# Changing a nanobody against a metallopeptidase family protein

The target is a metallopeptidase family protein from Bacteria candidate phyla: MDHKDFETLIADAVNSLPQSIRDKIRNVAFLVDENTMGNLLGLYHGVPNTHKPLYHPFLPDTITIYRKTIEQEARSAGEQLEKVVKRVVWHEIGHHLGFGEKKIRELEKKWAKEERI

The starting nanobody, numbered sequentially along its chain: EVQLVESGGGVVQPGGSLRLSCAASGFTLRDSILYWYRQAAGIERELIAAIAINGGTYYVDSVKGRFTISRDNSENTMYLQMNSLRAEDTGLYYCARVYSPPGDGLLFTGFGSWGQGTLVTVSS

Here is the predicted structure of the unmutated complex.
């Protein structure tokens, strides 16, 4: 899939979040990485840099989306690419909002139920 | 197609210098926030330097005074001048950029991309 088309999938995933979550998204950028990092699908870089924003106040937090690993996951699972992208984006948004892994898994289930037509 | 390609890595002795390049294709770097990250073996990528759209520069303490980030818009290339290199500077060096597409209702700051990495080895 083309890099630009992948960005569209990311934007669509963010737009599909409940309004209350969308209202909390602040100063974050999504970076598409053509490299692989083991089996990682996504990675949030904001938390280690929390004290450094005083040093760099306008630098956004970053969420890396590993395109090749996501495409492989979609192929292996027989799953639509946009669904895998959405799952990864939602998970990393959970980290951006400061939630731990257990809470993120709970939130993903709730968000999926709110995605009915 | 958007690409960032790093070059200029190599093997140097402690105290030596290298200049890394990050060449962009498919768009212009002028309107991007640009970053250098490095990744030592077994460690996550760490931000080491950034240059804002307005030209302001930012460095982590461990490289401040030794490394200089710069941008040449006419060559569509970002650079990292690395002086007084130390063994702990060994790693893969990646450039990255962040940009905001115009006016399309994004709920976040923007998109970006990573380069492929260039290896720097500082060995005694």
């Amino acid at each position: 899939m083309d890099h630009k088309d992948f960005e569209t999938l990311i934007a669509d995933a963010v737009n599909s979040l409940p309004q209350s979550i969308r209202d909390k998204i602040r100063n974050v950028a999504f970076l598409v990485d053509e490299n692989t990092m083991g089996n990682l699908l996504g990675l949030y870089h904001g938390v280690p840099n929390t004290h450094k924003p005083l040093y760099h106040p306008f630098l956004p937090d970053t969420i890396t989306i590993y395109r090749k690993t996501i495409e492989q996951e979609a192929r292996s699972a027989g799953e639509q690419l946009e669904k895998v992208v959405k799952r990864v984006v939602w998970h990393e948004i959970g980290h951006h909002l400061g939630f731990g892994e257990k809470k993120i898994r709970e939130l993903e289930k709730k968000w999926a139920k709110e995605e009915r037509i | 197609e958007v690409q960032l390609v790093e070059s200029g890595g190599g093997v140097v002795q402690p105290g030596g210098s290298l200049r890394l390049s990050c060449a962009a294709s498919g768009f212009t770097l002028r309107d991007s926030i640009l970053y250098w990250y490095r990744q030592a073996a077994g460690i996550e990528r760490e931000l080491i330097a950034a240059i804002a759209i307005n030209g302001g520069t930012y460095y982590v303490d461990s490289v401040k005074g030794r490394f200089t980030i710069s941008r040449d818009n006419s060559e569509n290339t970002m650079y990292l001048q690395m002086n007084s290199l130390r063994a702990e500077d060994t790693g893969l060096y990646y450039c990255a950029r962040v940009y905001s597409p115009p006016g399309d209702g994004l709920l976040f700051t923007g998109f970006g991309s990573w380069g492929q990495g260039t290896l720097v080895t500082v060995s005694s």

All structures and binding effects here are computed predictions, not measurements.

## 1. T109M/F111V

Does T109M/F111V undermine what the starting nanobody already does well? Yes, it undermines predicted binding, and the starting design remains the current lead. Binder Thr109 hydrogen-bonds to target Asn27 and Val28, whereas methionine keeps only the contact with target Pro60. Binder Val111 no longer reaches target Ile10 and Phe30, and the pose shifts. Either change could be responsible.

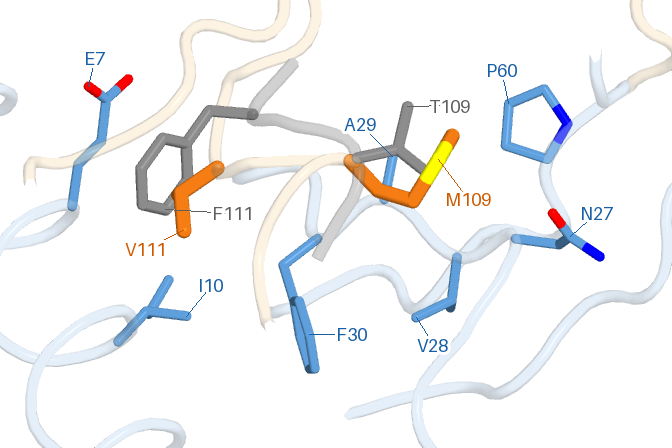
T109M/F111V near target Ile10, Asn27, Val28 and Phe30, with old side chains gray, new ones orange and target residues blue. Only one of the repeated predictions is pictured each time, with dashes for its possible hydrogen bonds; the text counts only contacts that most of the models share.

## 2. A52E/T109F

Can A52E/T109F be regarded as beneficial for engaging the target? No, it is predicted to be detrimental and is dropped. In a shifted pose, binder Glu52 meets target Phe58 and Leu59. Binder Phe109 gives up threonine's hydrogen bonds and moves onto target Glu7, Ile10, Ala11 and Phe30. Binder Phe108 and Phe111 cover that patch in the current lead, suggesting that the CDR3 loop has slipped out of register.

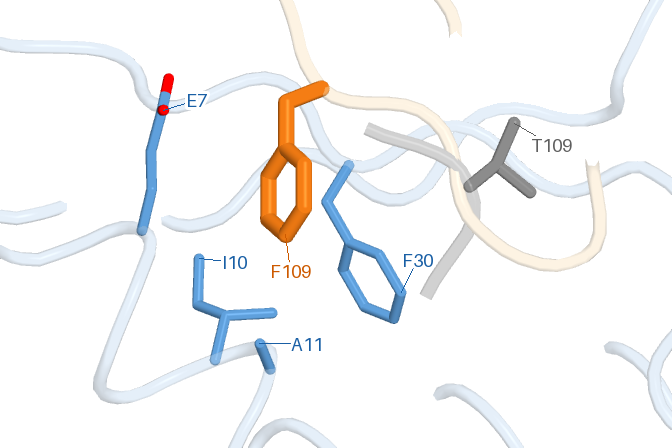
T109F near target Glu7, Ile10, Ala11 and Phe30, with the old binder laid onto the new pose.

## 3. Y35M/L107P

Does Y35M/L107P weaken binding? No, it is predicted to strengthen it, and becomes the current lead. Binder Pro107 keeps leucine's contacts with target Val14 and Arg22, while binder Met35 only grazes target Leu59, where tyrosine rests. Binder Val98 gains target Pro60. Proline may stiffen CDR3 in a useful shape, but neither change is tested alone.

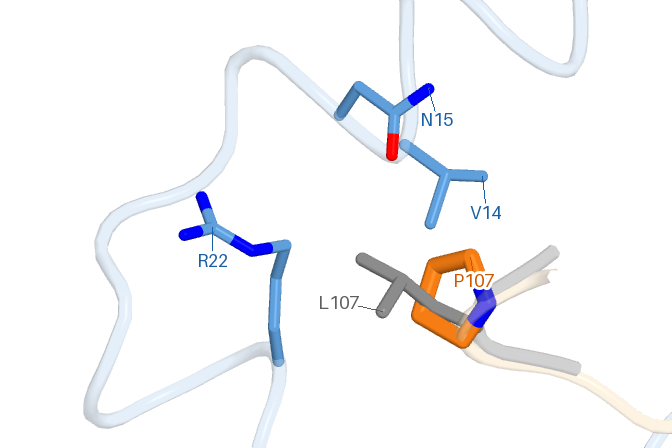
L107P beside target Val14, Asn15 and Arg22.

## 4. P107Y/F111L

Is the P107Y/F111L variant worth pursuing? No, it is predicted to bind far worse. In the current lead, binder Pro107 rests on target Val14 and Arg22, and binder Phe111 on target Glu7, Ile10 and Phe30. The variant cannot be placed reliably on the target, so its contacts offer no explanation.

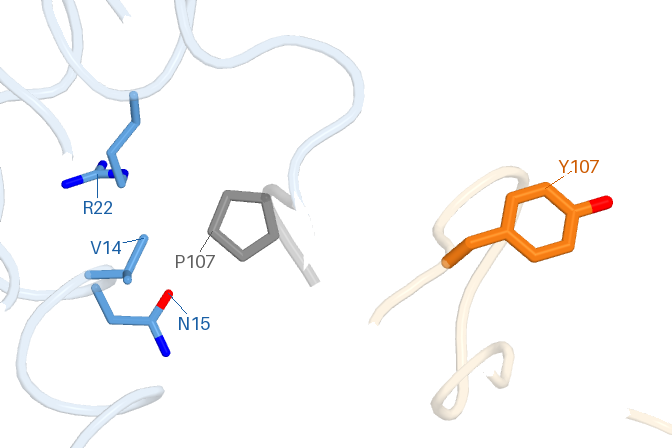
P107Y laid onto the earlier pose, near target Val14, Asn15 and Arg22.

## 5. V98F

Does V98F undermine the current lead's hold on the target? Yes, the modelled hold is weaker, so valine stays. Binder Phe98 keeps target Ala29 and Pro60 and adds Thr62. However, binder Gly112 and Trp114 lose their hydrogen bonds to target Val32 and Thr64, respectively. The ring may wedge the neighboring surfaces apart.

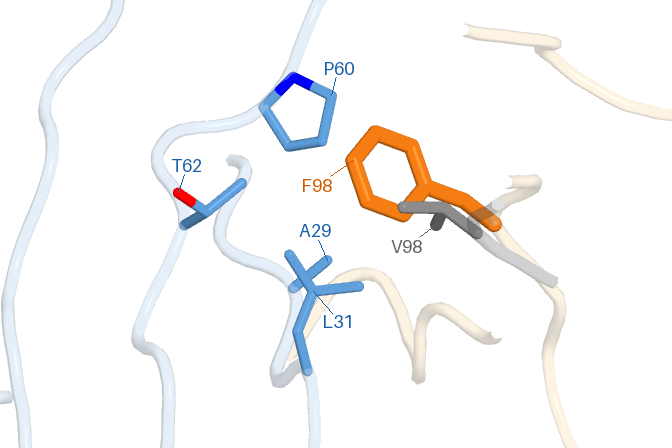
V98F among target Ala29, Leu31, Pro60 and Thr62.

## 6. Y58R/F108H

Can Y58R/F108H be counted as beneficial? No, it is predicted to be inconsequential and is not kept. Binder residue 58 only skims the target either way. Binder His108 leaves phenylalanine's hydrophobic patch of target Ala11, Val14, Val28 and Phe30 to lie against Arg26 and pair with the backbone of Asn27 and Val28. The new contacts may offset the lost ones.

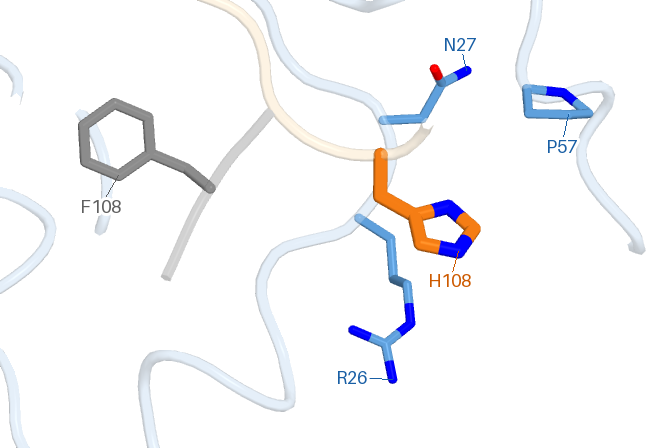
F108H near target Arg26, Asn27 and Pro57, with the old binder laid onto the new pose.

## 7. L29I/S100L

Does L29I/S100L weaken binding? No, predicted binding looks unaffected, and the current lead stays. Neither binder position, 29 in CDR1 or 100 in CDR3, makes a lasting target contact before or after, which probably explains the indifference.

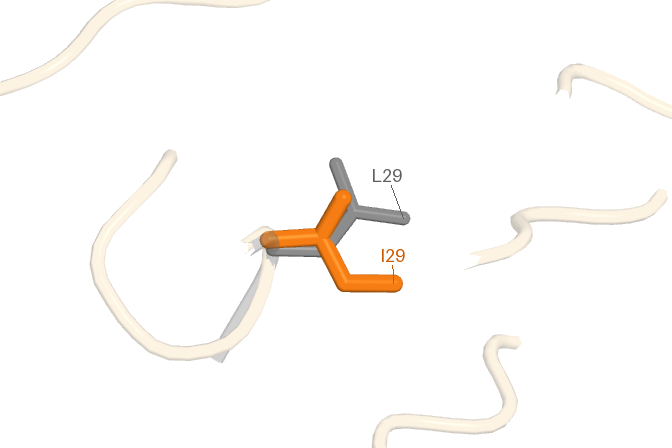
L29I, with no target residue close enough to draw.

## 8. D31N/G105I

Is the D31N/G105I variant worth pursuing? Not for binding, which is predicted to be about the same. The binder loses a charge in CDR1 and gains a hydrophobic side chain in CDR3, but neither position steadily engages the target in either form.

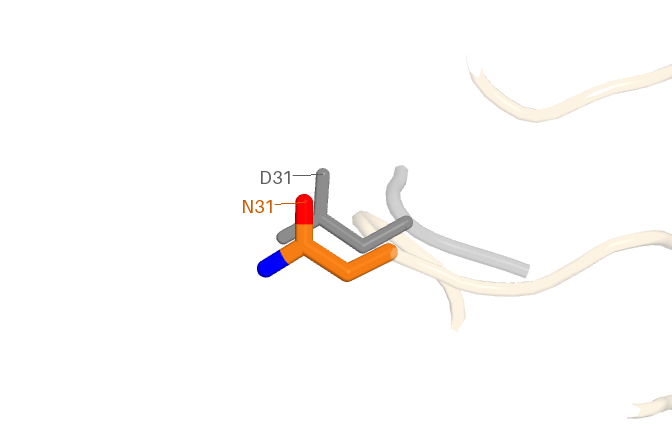
D31N, with no target residue near enough to show.

## 9. V98I

Does V98I undermine what the current lead does well? No, it builds on it, improving predicted binding and becoming the current lead. Binder Ile98 keeps target Ala29 and Pro60 and also reaches Leu31, while the backbone of binder Gly115 gains a hydrogen bond to target Asn35. One extra carbon seems to fill this hydrophobic space without the disruption seen with phenylalanine.

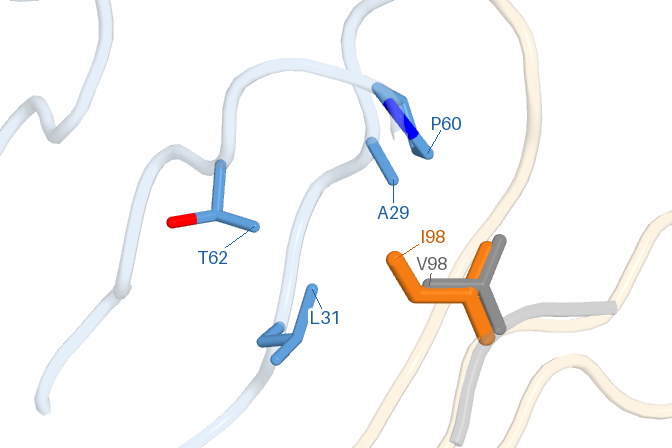
V98I among target Ala29, Leu31, Pro60 and Thr62.

## 10. I98V/P107V

Can I98V/P107V be regarded as helpful for engagement? No, it is computed to be detrimental and is discarded. Returning to binder Val98 forfeits the contacts just gained with target Leu31 and Asn35. Binder residue 107 moves from target Val14 to Arg22 and Ile25. Given trial 9, the reversal alone could explain the decline.

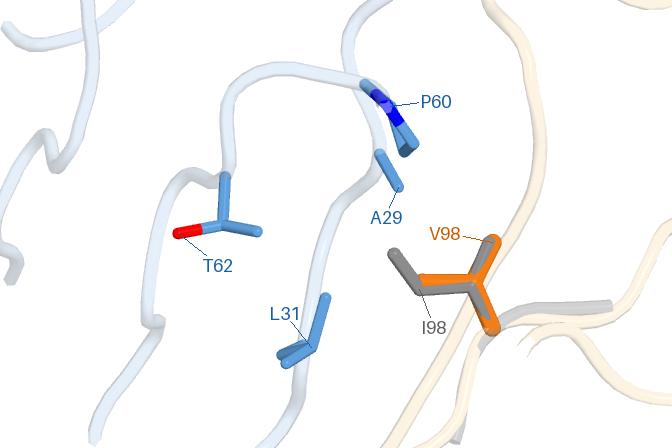
I98V beside target Ala29, Leu31, Pro60 and Thr62.

## 11. G112K

Does G112K weaken binding? Yes, it is predicted to, so glycine stays. Binder Gly112 pairs with the target strand's backbone at Phe30 and Val32. Lysine reaches target Leu31 and Thr62 but loses the Val32 pairing, and the salt bridge from binder Arg45 to target Asp33 disappears. Having no side chain probably lets glycine lie close along the strand.

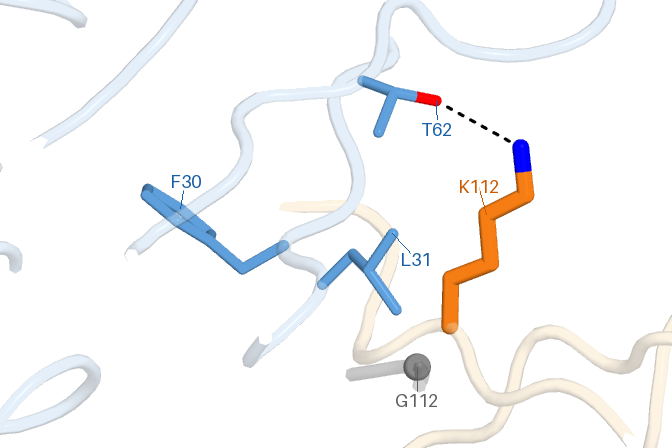
G112K near target Phe30, Leu31 and Thr62.

## 12. I33V/G110Y

Is I33V/G110Y worth taking further? No, it is expected to bind worse. Binder Tyr110 keeps glycine's backbone bond to target Phe30 and adds contacts with Asn27, Val28, Ala29 and Pro60. Yet binder Pro107 and Phe108 both leave target Val14, and shortening binder residue 33 loses target Phe58. The losses apparently outweigh the gains, though the two changes cannot be separated.

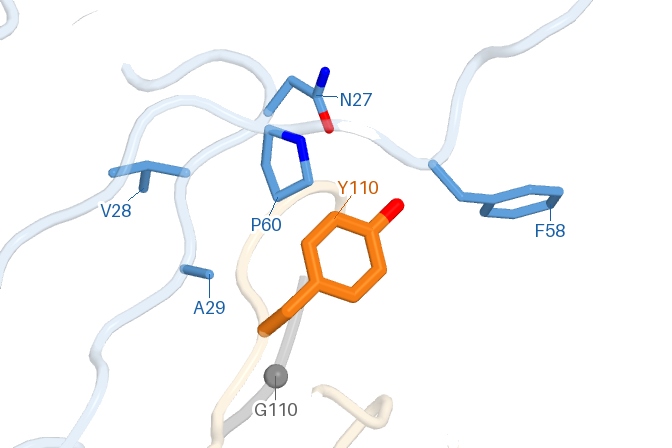
G110Y near target Asn27, Val28, Ala29 and Pro60.

## 13. A50W/F111K

Does A50W/F111K undermine the current lead's strengths? Yes, predicted binding falls sharply, and the pair is rejected. Binder Ala50 normally sits against target Phe58 and Leu59, where tryptophan may not fit. Binder Lys111 replaces the ring on target Ile10 and Phe30 with a charged chain. Both explanations are tentative, since no reliable pose emerges.

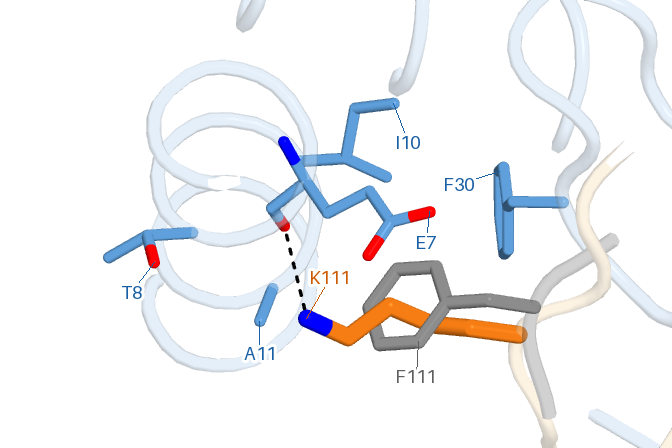
F111K near target Glu7, Ile10, Ala11 and Phe30.

## 14. F111R

Can F111R be considered beneficial? No, it is predicted to be highly detrimental, so phenylalanine stays. Binder Phe111 lies against target Glu7, Ile10 and Phe30, whereas arginine merely brushes Glu7, Ala11 and Phe30. This isolated change suggests that the site favors hydrophobic packing over a positive charge, despite the nearby glutamate.

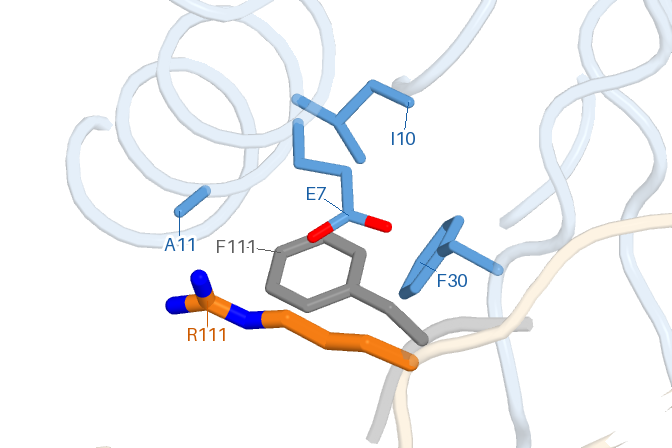
F111R beside target Glu7, Ile10, Ala11 and Phe30.

## 15. A52I/S113I

Does A52I/S113I weaken binding? No, modelled binding looks unaffected, and neither change is kept. Binder residue 52 trades target Phe58 for Leu59, one hydrophobic neighbor for another. Binder Ile113, like serine, makes only glancing contact with target His3, Leu31 and Val32.

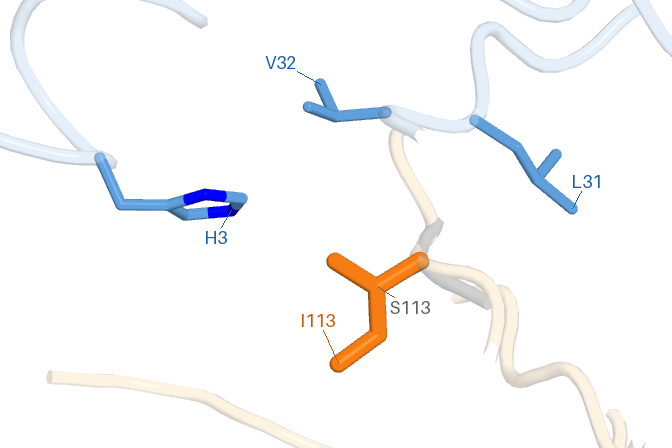
S113I near target His3, Leu31 and Val32.

## 16. Y99R/P107W

Is the Y99R/P107W variant worth pursuing? No, its predicted binding is far worse. Binder Arg99 replaces tyrosine's hydrogen bond to target Glu7 with a salt bridge, but binder residues 107 and 108 both lose target Val14. Tryptophan may be too bulky for proline's place against the helix, although its effect is not isolated.

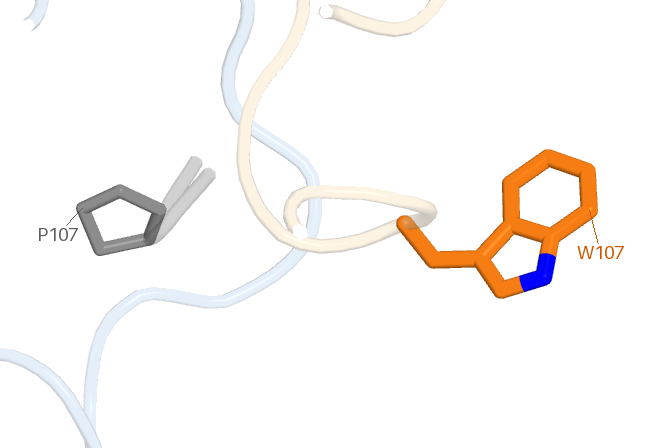
P107W, with the old binder laid onto the new pose and no target residue close enough to draw.

## 17. I33M/I98Y

Does I33M/I98Y undermine the existing fit? Yes, predicted binding suffers greatly, and the current lead stands. Binder Met33 extends from target Phe58 onto Leu59 and Pro60, but binder Tyr98 loses target Leu31. Hydrogen bonds to target Val32, Asn35 and Thr64 also vanish. The resemblance to V98F suggests crowding by the ring, without clearing I33M.

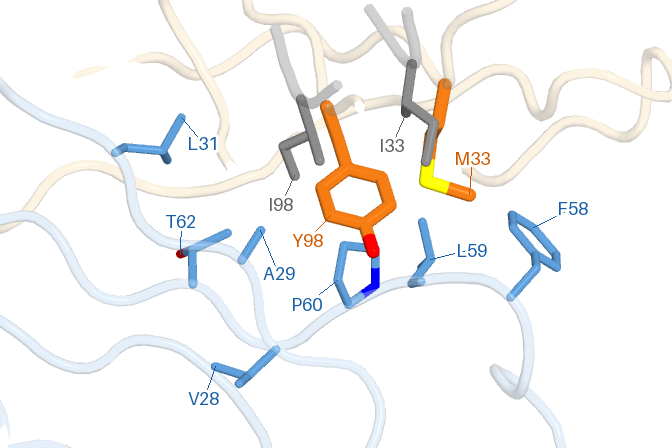
I33M/I98Y near target Ala29, Leu31, Phe58, Leu59 and Pro60.

## 18. T109Y/S113F

Can T109Y/S113F be regarded as beneficial for engagement? Yes, it is predicted to be beneficial and becomes the current lead. Binder Tyr109 loses threonine's hydrogen bond to target Asn27 but still lies against Asn27 and Pro60, keeps the backbone pairing with Val28 and extends it to Arg26. Binder Phe113 settles onto target His3 and Val32, which serine hardly reaches. Either ring, or both, may supply the gain.

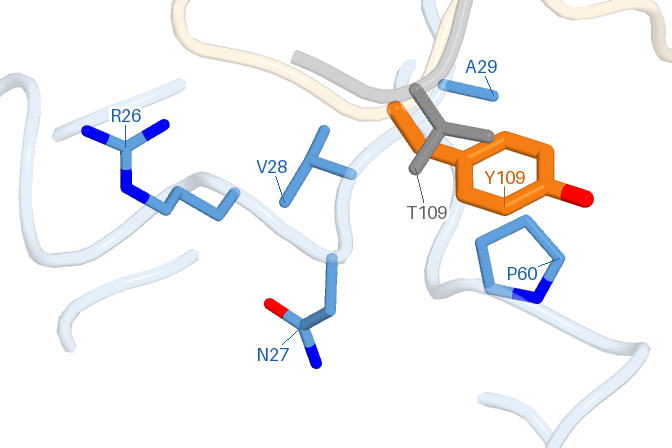
T109Y beside target Arg26, Asn27, Val28 and Pro60.

## What this target wants from a binder

The best design overall carries Y35M/V98I/L107P/T109Y/S113F and has a confidently modelled interface. It is predicted to bind far better than the starting nanobody: EVQLVESGGGVVQPGGSLRLSCAASGFTLRDSILMWYRQAAGIERELIAAIAINGGTYYVDSVKGRFTISRDNSENTMYLQMNSLRAEDTGLYYCARIYSPPGDGLPFYGFGFWGQGTLVTVSS

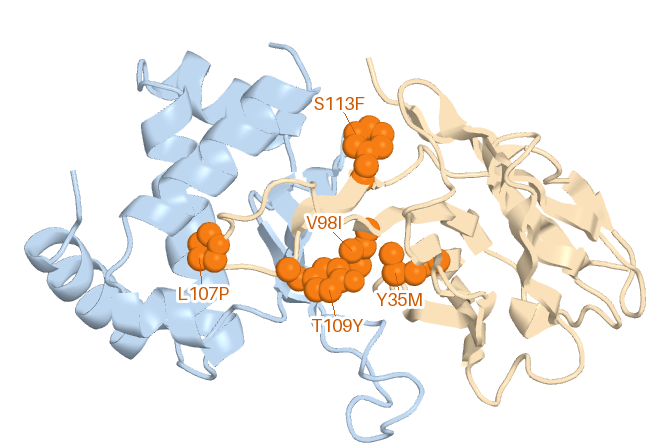
The final complex, with the target pale blue, the binder pale orange and side chains that differ from the start as orange spheres.

The predictions favor a CDR3 whose backbone, from binder residue 109 into the framework at 114, pairs with the target between Arg26 and Val32. Glycine is preferred at binder positions 110 and 112, while aromatic rings at 109 and 113 help when introduced together.

Hydrophobic side chains of suitable size flank this pairing. The predictions favor binder Phe111 against target Ile10, compact Pro107 against target Val14, and Ile98 against target Ala29, Leu31 and Pro60. Binder Phe108 also covers the helix, though histidine is tolerated alongside Y58R. Around this core, binder Ile33, Ala50 and Ala52 meet the target's Phe58–Leu59 loop, and binder Arg45, Tyr99 and Trp114 make polar contacts with target Asp33, Glu7 and Thr64, respectively.

The predictions argue against a positive charge at binder position 111, a ring at 98 and lysine at 112. On the weaker evidence of paired changes, they also disfavor large rings at 107 or 110 and smaller side chains at 111. A new contact seldom appears to pay if it costs the strand pairing or the packing against the helix.